Biochemist: The site on this protein from Chloroflexota, annotated as thymidylate synthase, mixes acidic side chains with leucines, tyrosines and exposed backbone. How does a nanobody cover the greasy parts while replacing the water that the polar groups give up?

The target sequence is: MNALSNNIGAPDITAQSIITATPNQVSSTLGEEAAILDPEQGEYYGLDEVGALIWNTIQQPATVAAICAVVMAEYDVEPAECEADVIALVSELHNAGLVEVK

The starting nanobody is: QVQLVESGGGSVQAGGSLRLSCAASGSIFSFLVVGWFRQAPGKEREGVAALLIRSGITYYANSVKGRFTVSLDNAKNTVYLQMNSLKPEDTALYYCAAIENTPMARMGEEDFDYWGQGTQVTVSA

Modelled complex:
Amino acid sequence: MNALSNNIGAPDITAQSIITATPNQVSSTLGEEAAILDPEQGEYYGLDEVGALIWNTIQQPATVAAICAVVMAEYDVEPAECEADVIALVSELHNAGLVEVK
Amino acid sequence: QVQLVESGGGSVQAGGSLRLSCAASGSIFSFLVVGWFRQAPGKEREGVAALLIRSGITYYANSVKGRFTVSLDNAKNTVYLQMNSLKPEDTALYYCAAIENTPMARMGEEDFDYWGQGTQVTVSA
Repeated sequence: MNALSNNIGAPDITAQSIITATPNQVSSTLGEEAAILDPEQGEYYGLDEVGALIWNTIQQPATVAAICAVVMAEYDVEPAECEADVIALVSELHNAGLVEVK
Repeated sequence: QVQLVESGGGSVQAGGSLRLSCAASGSIFSFLVVGWFRQAPGKEREGVAALLIRSGITYYANSVKGRFTVSLDNAKNTVYLQMNSLKPEDTALYYCAAIENTPMARMGEEDFDYWGQGTQVTVSA
């Protein structure tokens, strides 16, 4: 049992959190999808159209709120749902070591 | 539930070719990735090739690069694995597998949601 009920070392991600892709991976974008290679772990990641849009946006620092604005410009999604979905994806990317969260 | 069915396996002499097919019971575009895996006798199952369905981005294991090609035929809702210059070490049970559409997925064996039953490929010297 963990002495704490929360994930140790995981940041709280909010609409104001600043997300940036880490510099230690190689990625390619082809049309609407993207692929990421983490050469240190030898792991490959596939991203669908929404994932690729988010990934491209965070090649420069961006808040979750700014990412959501980009997504809502392209997709018909409610703001609260968009924020939840973006936070979920960014959390997965962070757990994979592909992004920094500030 | 979505089902994947492989076909096209068989026996061939070294240097020969085979084309495997992976047909999906639902739309192939419900997937992010379709991949091919193989398991040789006494060995761990290993990834062979993968295809991102919408973009056509492909990945190959180093052992098959240049010899194998993965492709999608939209009209037939089928992913193919073209295997050329086959070697005895390519002998294995070949599986088609898929990851359902999602914004992001790791493409390790454990990350694939759907699996076919496998089709045997035997390459004789």

Structural biologist: All the structures and binding effects here are computed, and none is measured. Numbering runs sequentially along each chain, with no antibody scheme. Initially, the binder's CDR3 forms backbone hydrogen bonds with target Y44, G46 and D48, while its M104 lies among target Y45, L47, L89, E92 and L93. CDR2 covers target L30, E33, A35 and E49. Each variant is compared with the template, the best design so far.

Biochemist: What does the binder mutation L32I in CDR1 do?

Structural biologist: It is predicted to impair binding. Leucine rests against target G46 and D48, whereas isoleucine yields no reliable model of the complex. Branching closer to the backbone may fit poorly here.

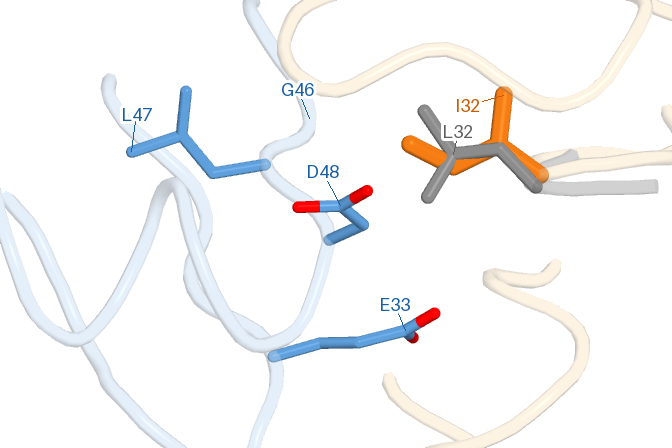
Binder L32I near target G46, L47 and D48, with the old side chain gray, the new one orange and target residues blue. These views use one predicted model apiece and draw its polar contacts as dashes; some don't hold up in repeat predictions, and the text doesn't count them.

Biochemist: And M104F/G108R in CDR3?

Structural biologist: This variant is predicted to bind better and becomes the template. F104 keeps methionine's neighbors and also reaches target L98. G108 has no lasting contact, but R108 forms a salt bridge with target E43, which binder R106 gives up. Fuller hydrophobic packing and the new charge pairing could each help, and their contributions cannot be separated.

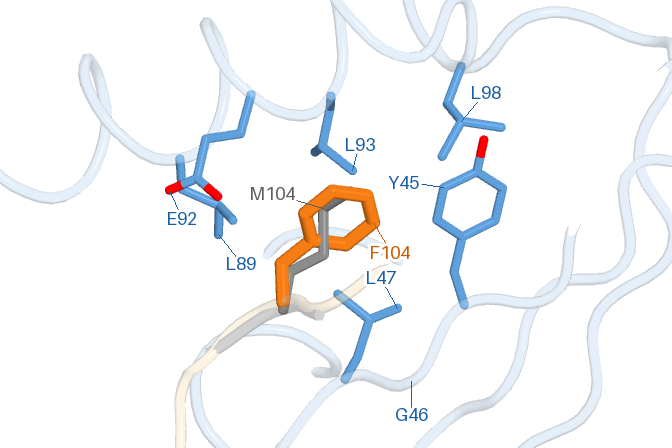
Binder M104F beside target Y45, L47, L89, E92, L93 and L98.

Biochemist: What about A105I, next door?

Structural biologist: It is predicted to impair binding severely. Alanine's backbone hydrogen-bonds to that of target G46, and with isoleucine the binder cannot be placed with confidence. Such a close approach may leave little room for a larger side chain.

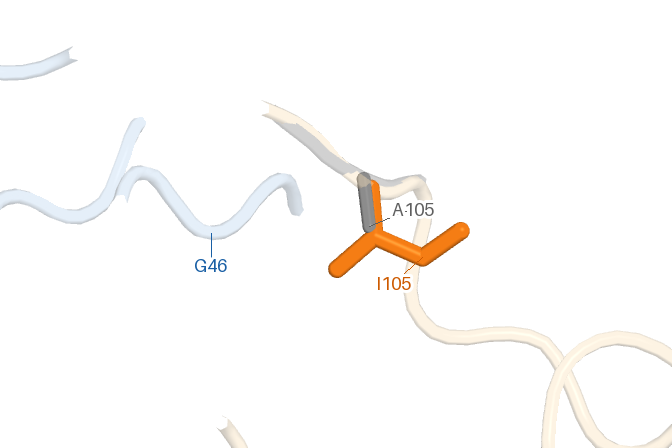
Binder A105I beside target G46.

Biochemist: How does R106Y fare?

Structural biologist: The variant is predicted to bind worse. Tyrosine keeps arginine's contact with target Y45 and adds A96, but binder R108 loses its salt bridge to E43. Binder I57 and P103 also part from target A35 and L89, respectively. The ring seems to gain local contact at a cost elsewhere.

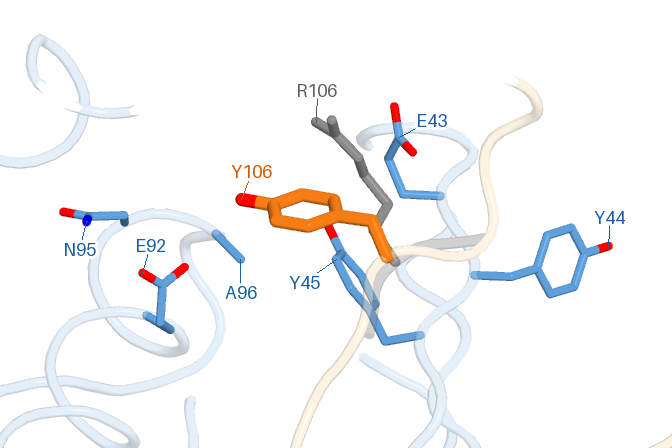
Binder R106Y near target E43, Y45 and A96.

Biochemist: Suppose the template takes F104I.

Structural biologist: That is predicted to impair binding. Isoleucine touches most of the same residues but misses target L98, and the salt bridge from binder R54 to target E49 disappears. The smaller side chain probably fills this hydrophobic patch less well.

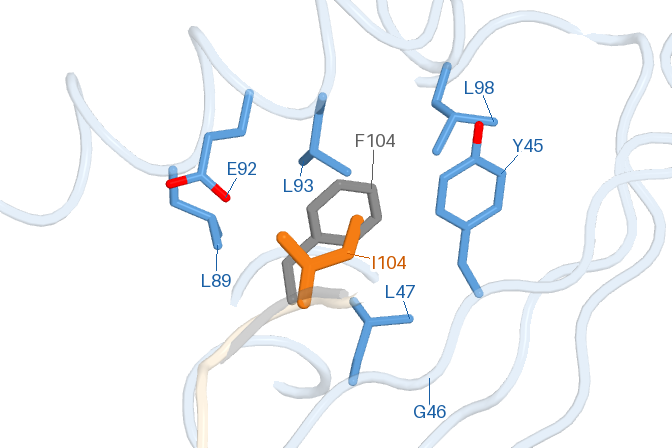
Binder F104I among target Y45, L47, L89, L93 and L98.

Biochemist: And F104W?

Structural biologist: This one is predicted to bind far worse. Phenylalanine nestles between target Y45 and the leucines, while tryptophan gives no dependable bound arrangement. I infer that the space has a size limit, which the double ring exceeds.

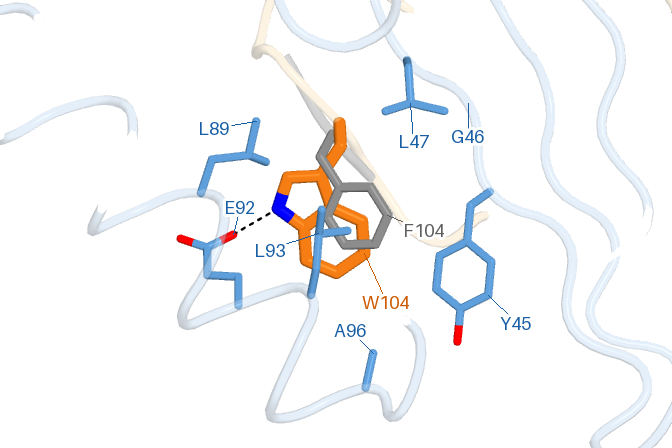
Binder F104W near target Y45, L47, L89 and L93.

Biochemist: What happens with L52V in CDR2?

Structural biologist: It is predicted to impair binding. Leucine only grazes target E33, A34, A35 and G46, while valine settles against E33. Binder L32 gains contact with target L47, but binder P103 loses L89. These small trades do not clearly explain the result.

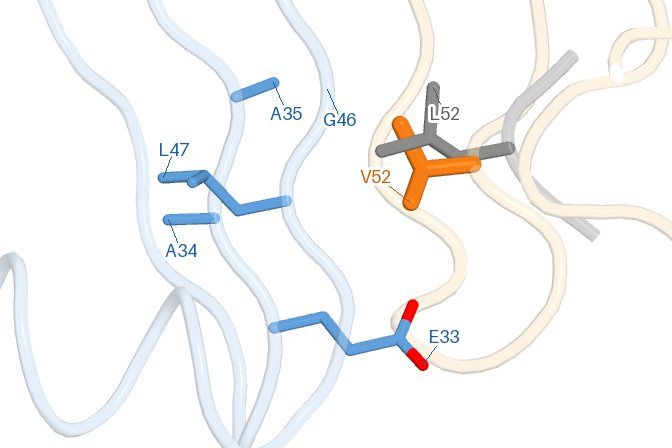
Binder L52V near target E33, A34, A35 and G46.

Biochemist: What does S55R do in the same loop?

Structural biologist: The variant is predicted to bind worse. Serine touches target L30 and E33, hydrogen-bonding to E33 through both backbone and side chain. Arginine instead bonds to the backbone of target E32 and lies against A34 and E49. Binder R54 loses its packing with E33, and binder I57 trades target L30 and A35 for A34. Even near acidic residues, a positive charge apparently cannot replace serine's compact fit.

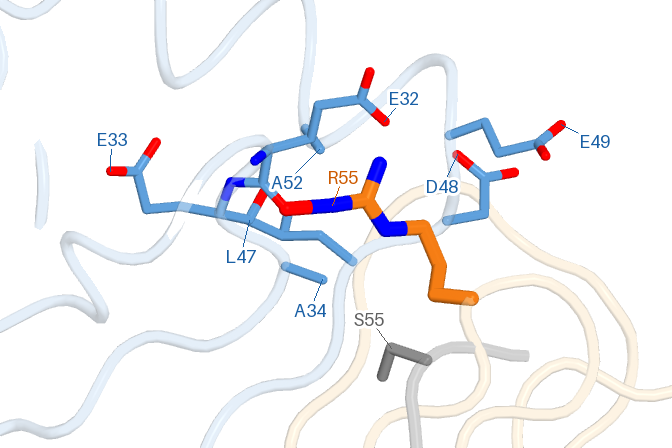
Binder S55R near target E32, E33, A34 and E49.

Biochemist: How about A105L?

Structural biologist: It is predicted to impair binding greatly. No trustworthy complex emerges, so the fate of alanine's backbone bond to target G46 is unclear. Since leucine and isoleucine branch differently, their shared bulk is the likelier problem.

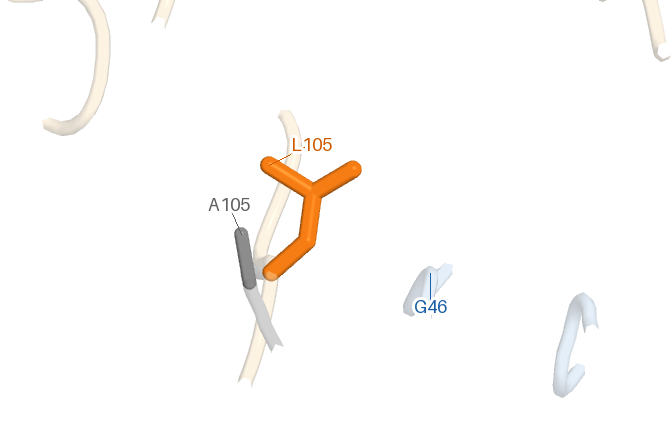
Binder A105L beside target G46.

Biochemist: And N101Y, earlier in CDR3?

Structural biologist: That variant is predicted to bind worse. Asparagine just brushes target D48, whereas tyrosine lies against it and hydrogen-bonds to D48 and E49. Binder I57 gains target A34, but binder P103 loses L89. The new bonds may not repay the cost of stripping water from acidic groups, though the contacts leave the cause open.

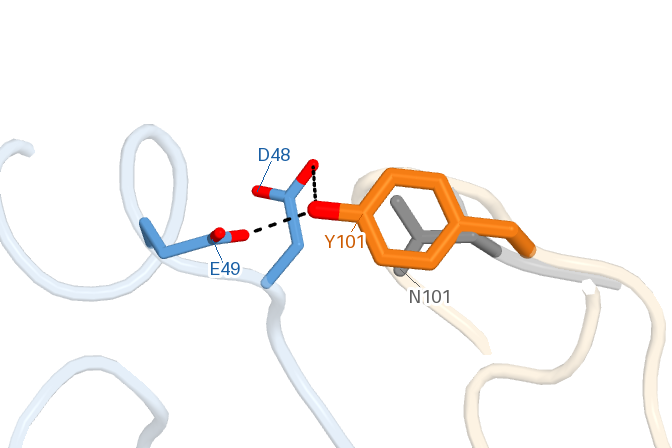
Binder N101Y beside target D48 and E49.

Biochemist: What comes of R106K/M107A?

Structural biologist: Together they are predicted to impair binding sharply. In the template, both residues lean on target Y45, and M107 also contacts Y44 and pairs with its backbone. The variant has no credible docked structure. Alanine removes much of the nonpolar surface and lysine lacks arginine's flat guanidinium group, so either could be responsible.

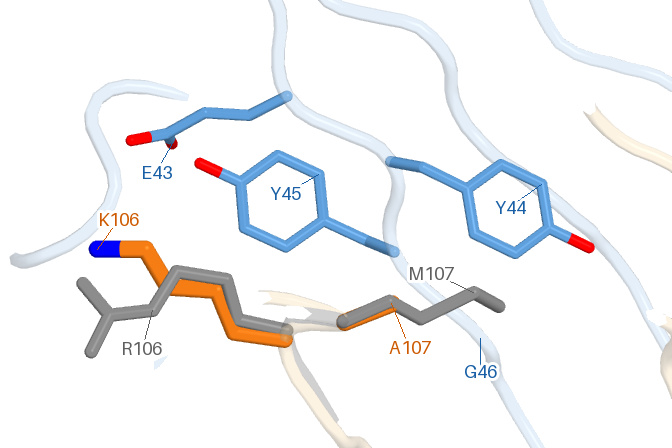
Binder R106K/M107A near target E43, Y44, Y45 and G46.

Biochemist: What about I53W in CDR2?

Structural biologist: It is predicted to improve binding, and this variant becomes the template. Both isoleucine and tryptophan make only glancing contact with target E33, so the interface offers no explanation. An effect on the loop's own shape is possible, but speculative.

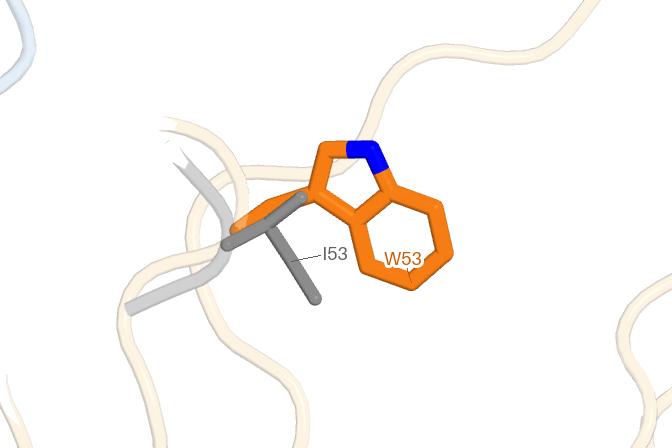
Binder I53W, with no target residue near enough to be drawn.

Biochemist: How does A105I behave on this template?

Structural biologist: It is again predicted to bind far worse. This time the model retains the backbone bond to target G46, and binder R54 even gains a backbone hydrogen bond to target E33. The contacts do not account for the penalty, but it fits a preference for a small residue at 105.

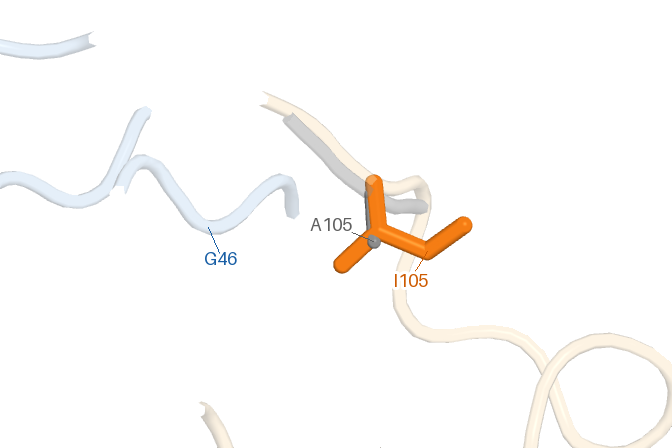
Binder A105I beside target G46, on the template carrying W53.

Biochemist: And M107L?

Structural biologist: This mutation is predicted to improve binding and is carried forward. Leucine preserves methionine's contacts with target Y44 and Y45, including the backbone bond to Y44. Binder Y59 gains a hydrogen bond to the backbone of target Y45. A less flexible hydrophobic side chain may help seat both loops against this strand.

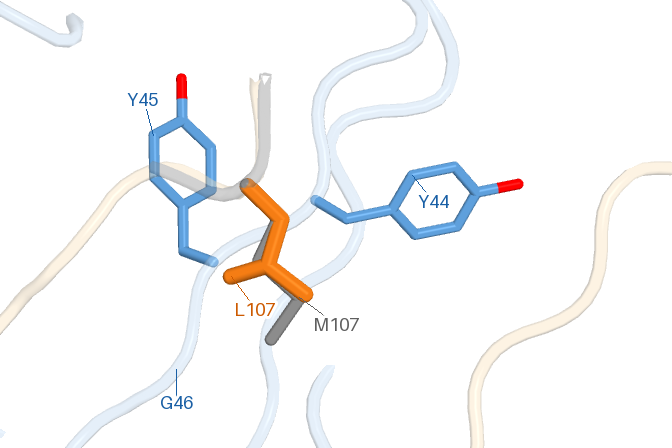
Binder M107L beside target Y44, Y45 and G46.

Biochemist: What does I57M do?

Structural biologist: The variant is predicted to bind worse. Isoleucine covers target L30, A34 and A35, while methionine exchanges A34 for T29. The compact, branched side chain probably suits this nonpolar surface better than a longer, floppier one.

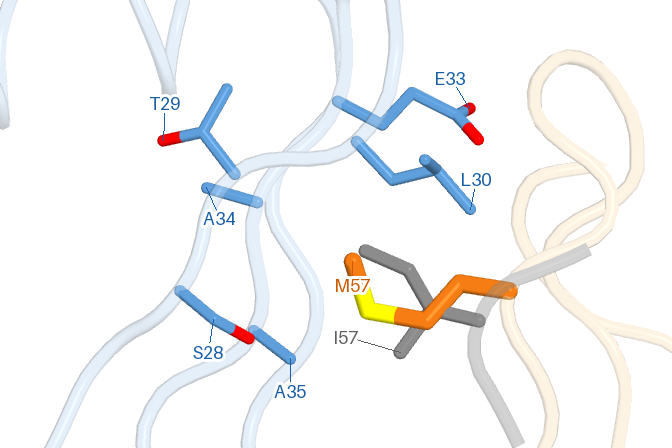
Binder I57M near target T29, L30, A34 and A35.

Biochemist: And F104N/R106K?

Structural biologist: The pair is predicted to impair binding heavily. In the template, F104 spans the hydrophobic patch, now including target A96, and R106 lies on target Y45. The variant's placement is too uncertain to assign contacts. A polar amide among leucines is a plausible liability, but lysine may also contribute, and it never appears as a lone mutation.

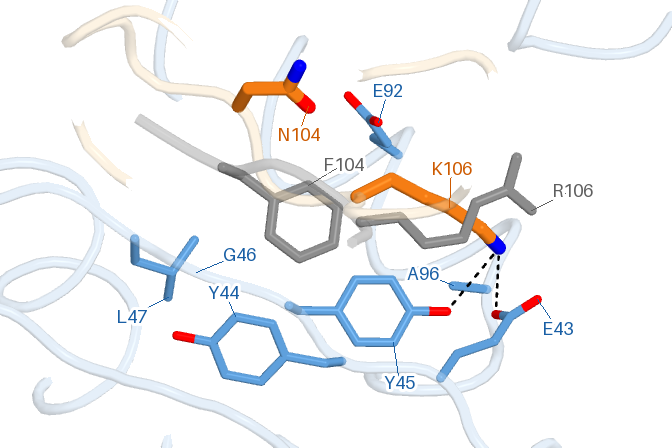
Binder F104N/R106K near target Y45, L47, E92 and A96.

Biochemist: Which design comes out best overall?

Structural biologist: The one carrying I53W/M104F/M107L/G108R. It is predicted to bind far better than the starting nanobody, and its interface is modelled with confidence.

Its sequence is: QVQLVESGGGSVQAGGSLRLSCAASGSIFSFLVVGWFRQAPGKEREGVAALLWRSGITYYANSVKGRFTVSLDNAKNTVYLQMNSLKPEDTALYYCAAIENTPFARLREEDFDYWGQGTQVTVSA

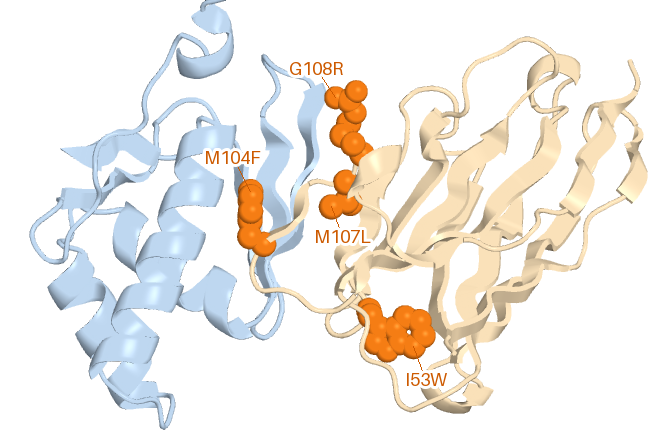
The final complex, with the target pale blue, the binder pale orange and the side chains that differ from the start as orange spheres.

Biochemist: So what does this target want from a binder?

Structural biologist: The predictions favor a CDR3 whose backbone at P103, A105 and L107 pairs with target D48, G46 and Y44, respectively. Among the side chains tried, they prefer phenylalanine at 104 for the leucine-rich patch, a small alanine at 105, and leucine at 107 against the target's tyrosines. The best design also has arginine at 106 against target Y45, and arginines at 108 and 54 paired with target E43 and E49.

Elsewhere in the binder, they favor a small hydrogen-bonding serine at 55 for target E33, isoleucine at 57 over the nonpolar strand surface, and Y59 reaching the backbone of target Y45. Leucine is preferred at 32 and 52, and tryptophan at 53 for reasons the contacts do not reveal. They argue against bulk at 105, a smaller or larger substitute for phenylalanine at 104, and big side chains at 55, 101 or 106 that make new contacts while established ones are lost.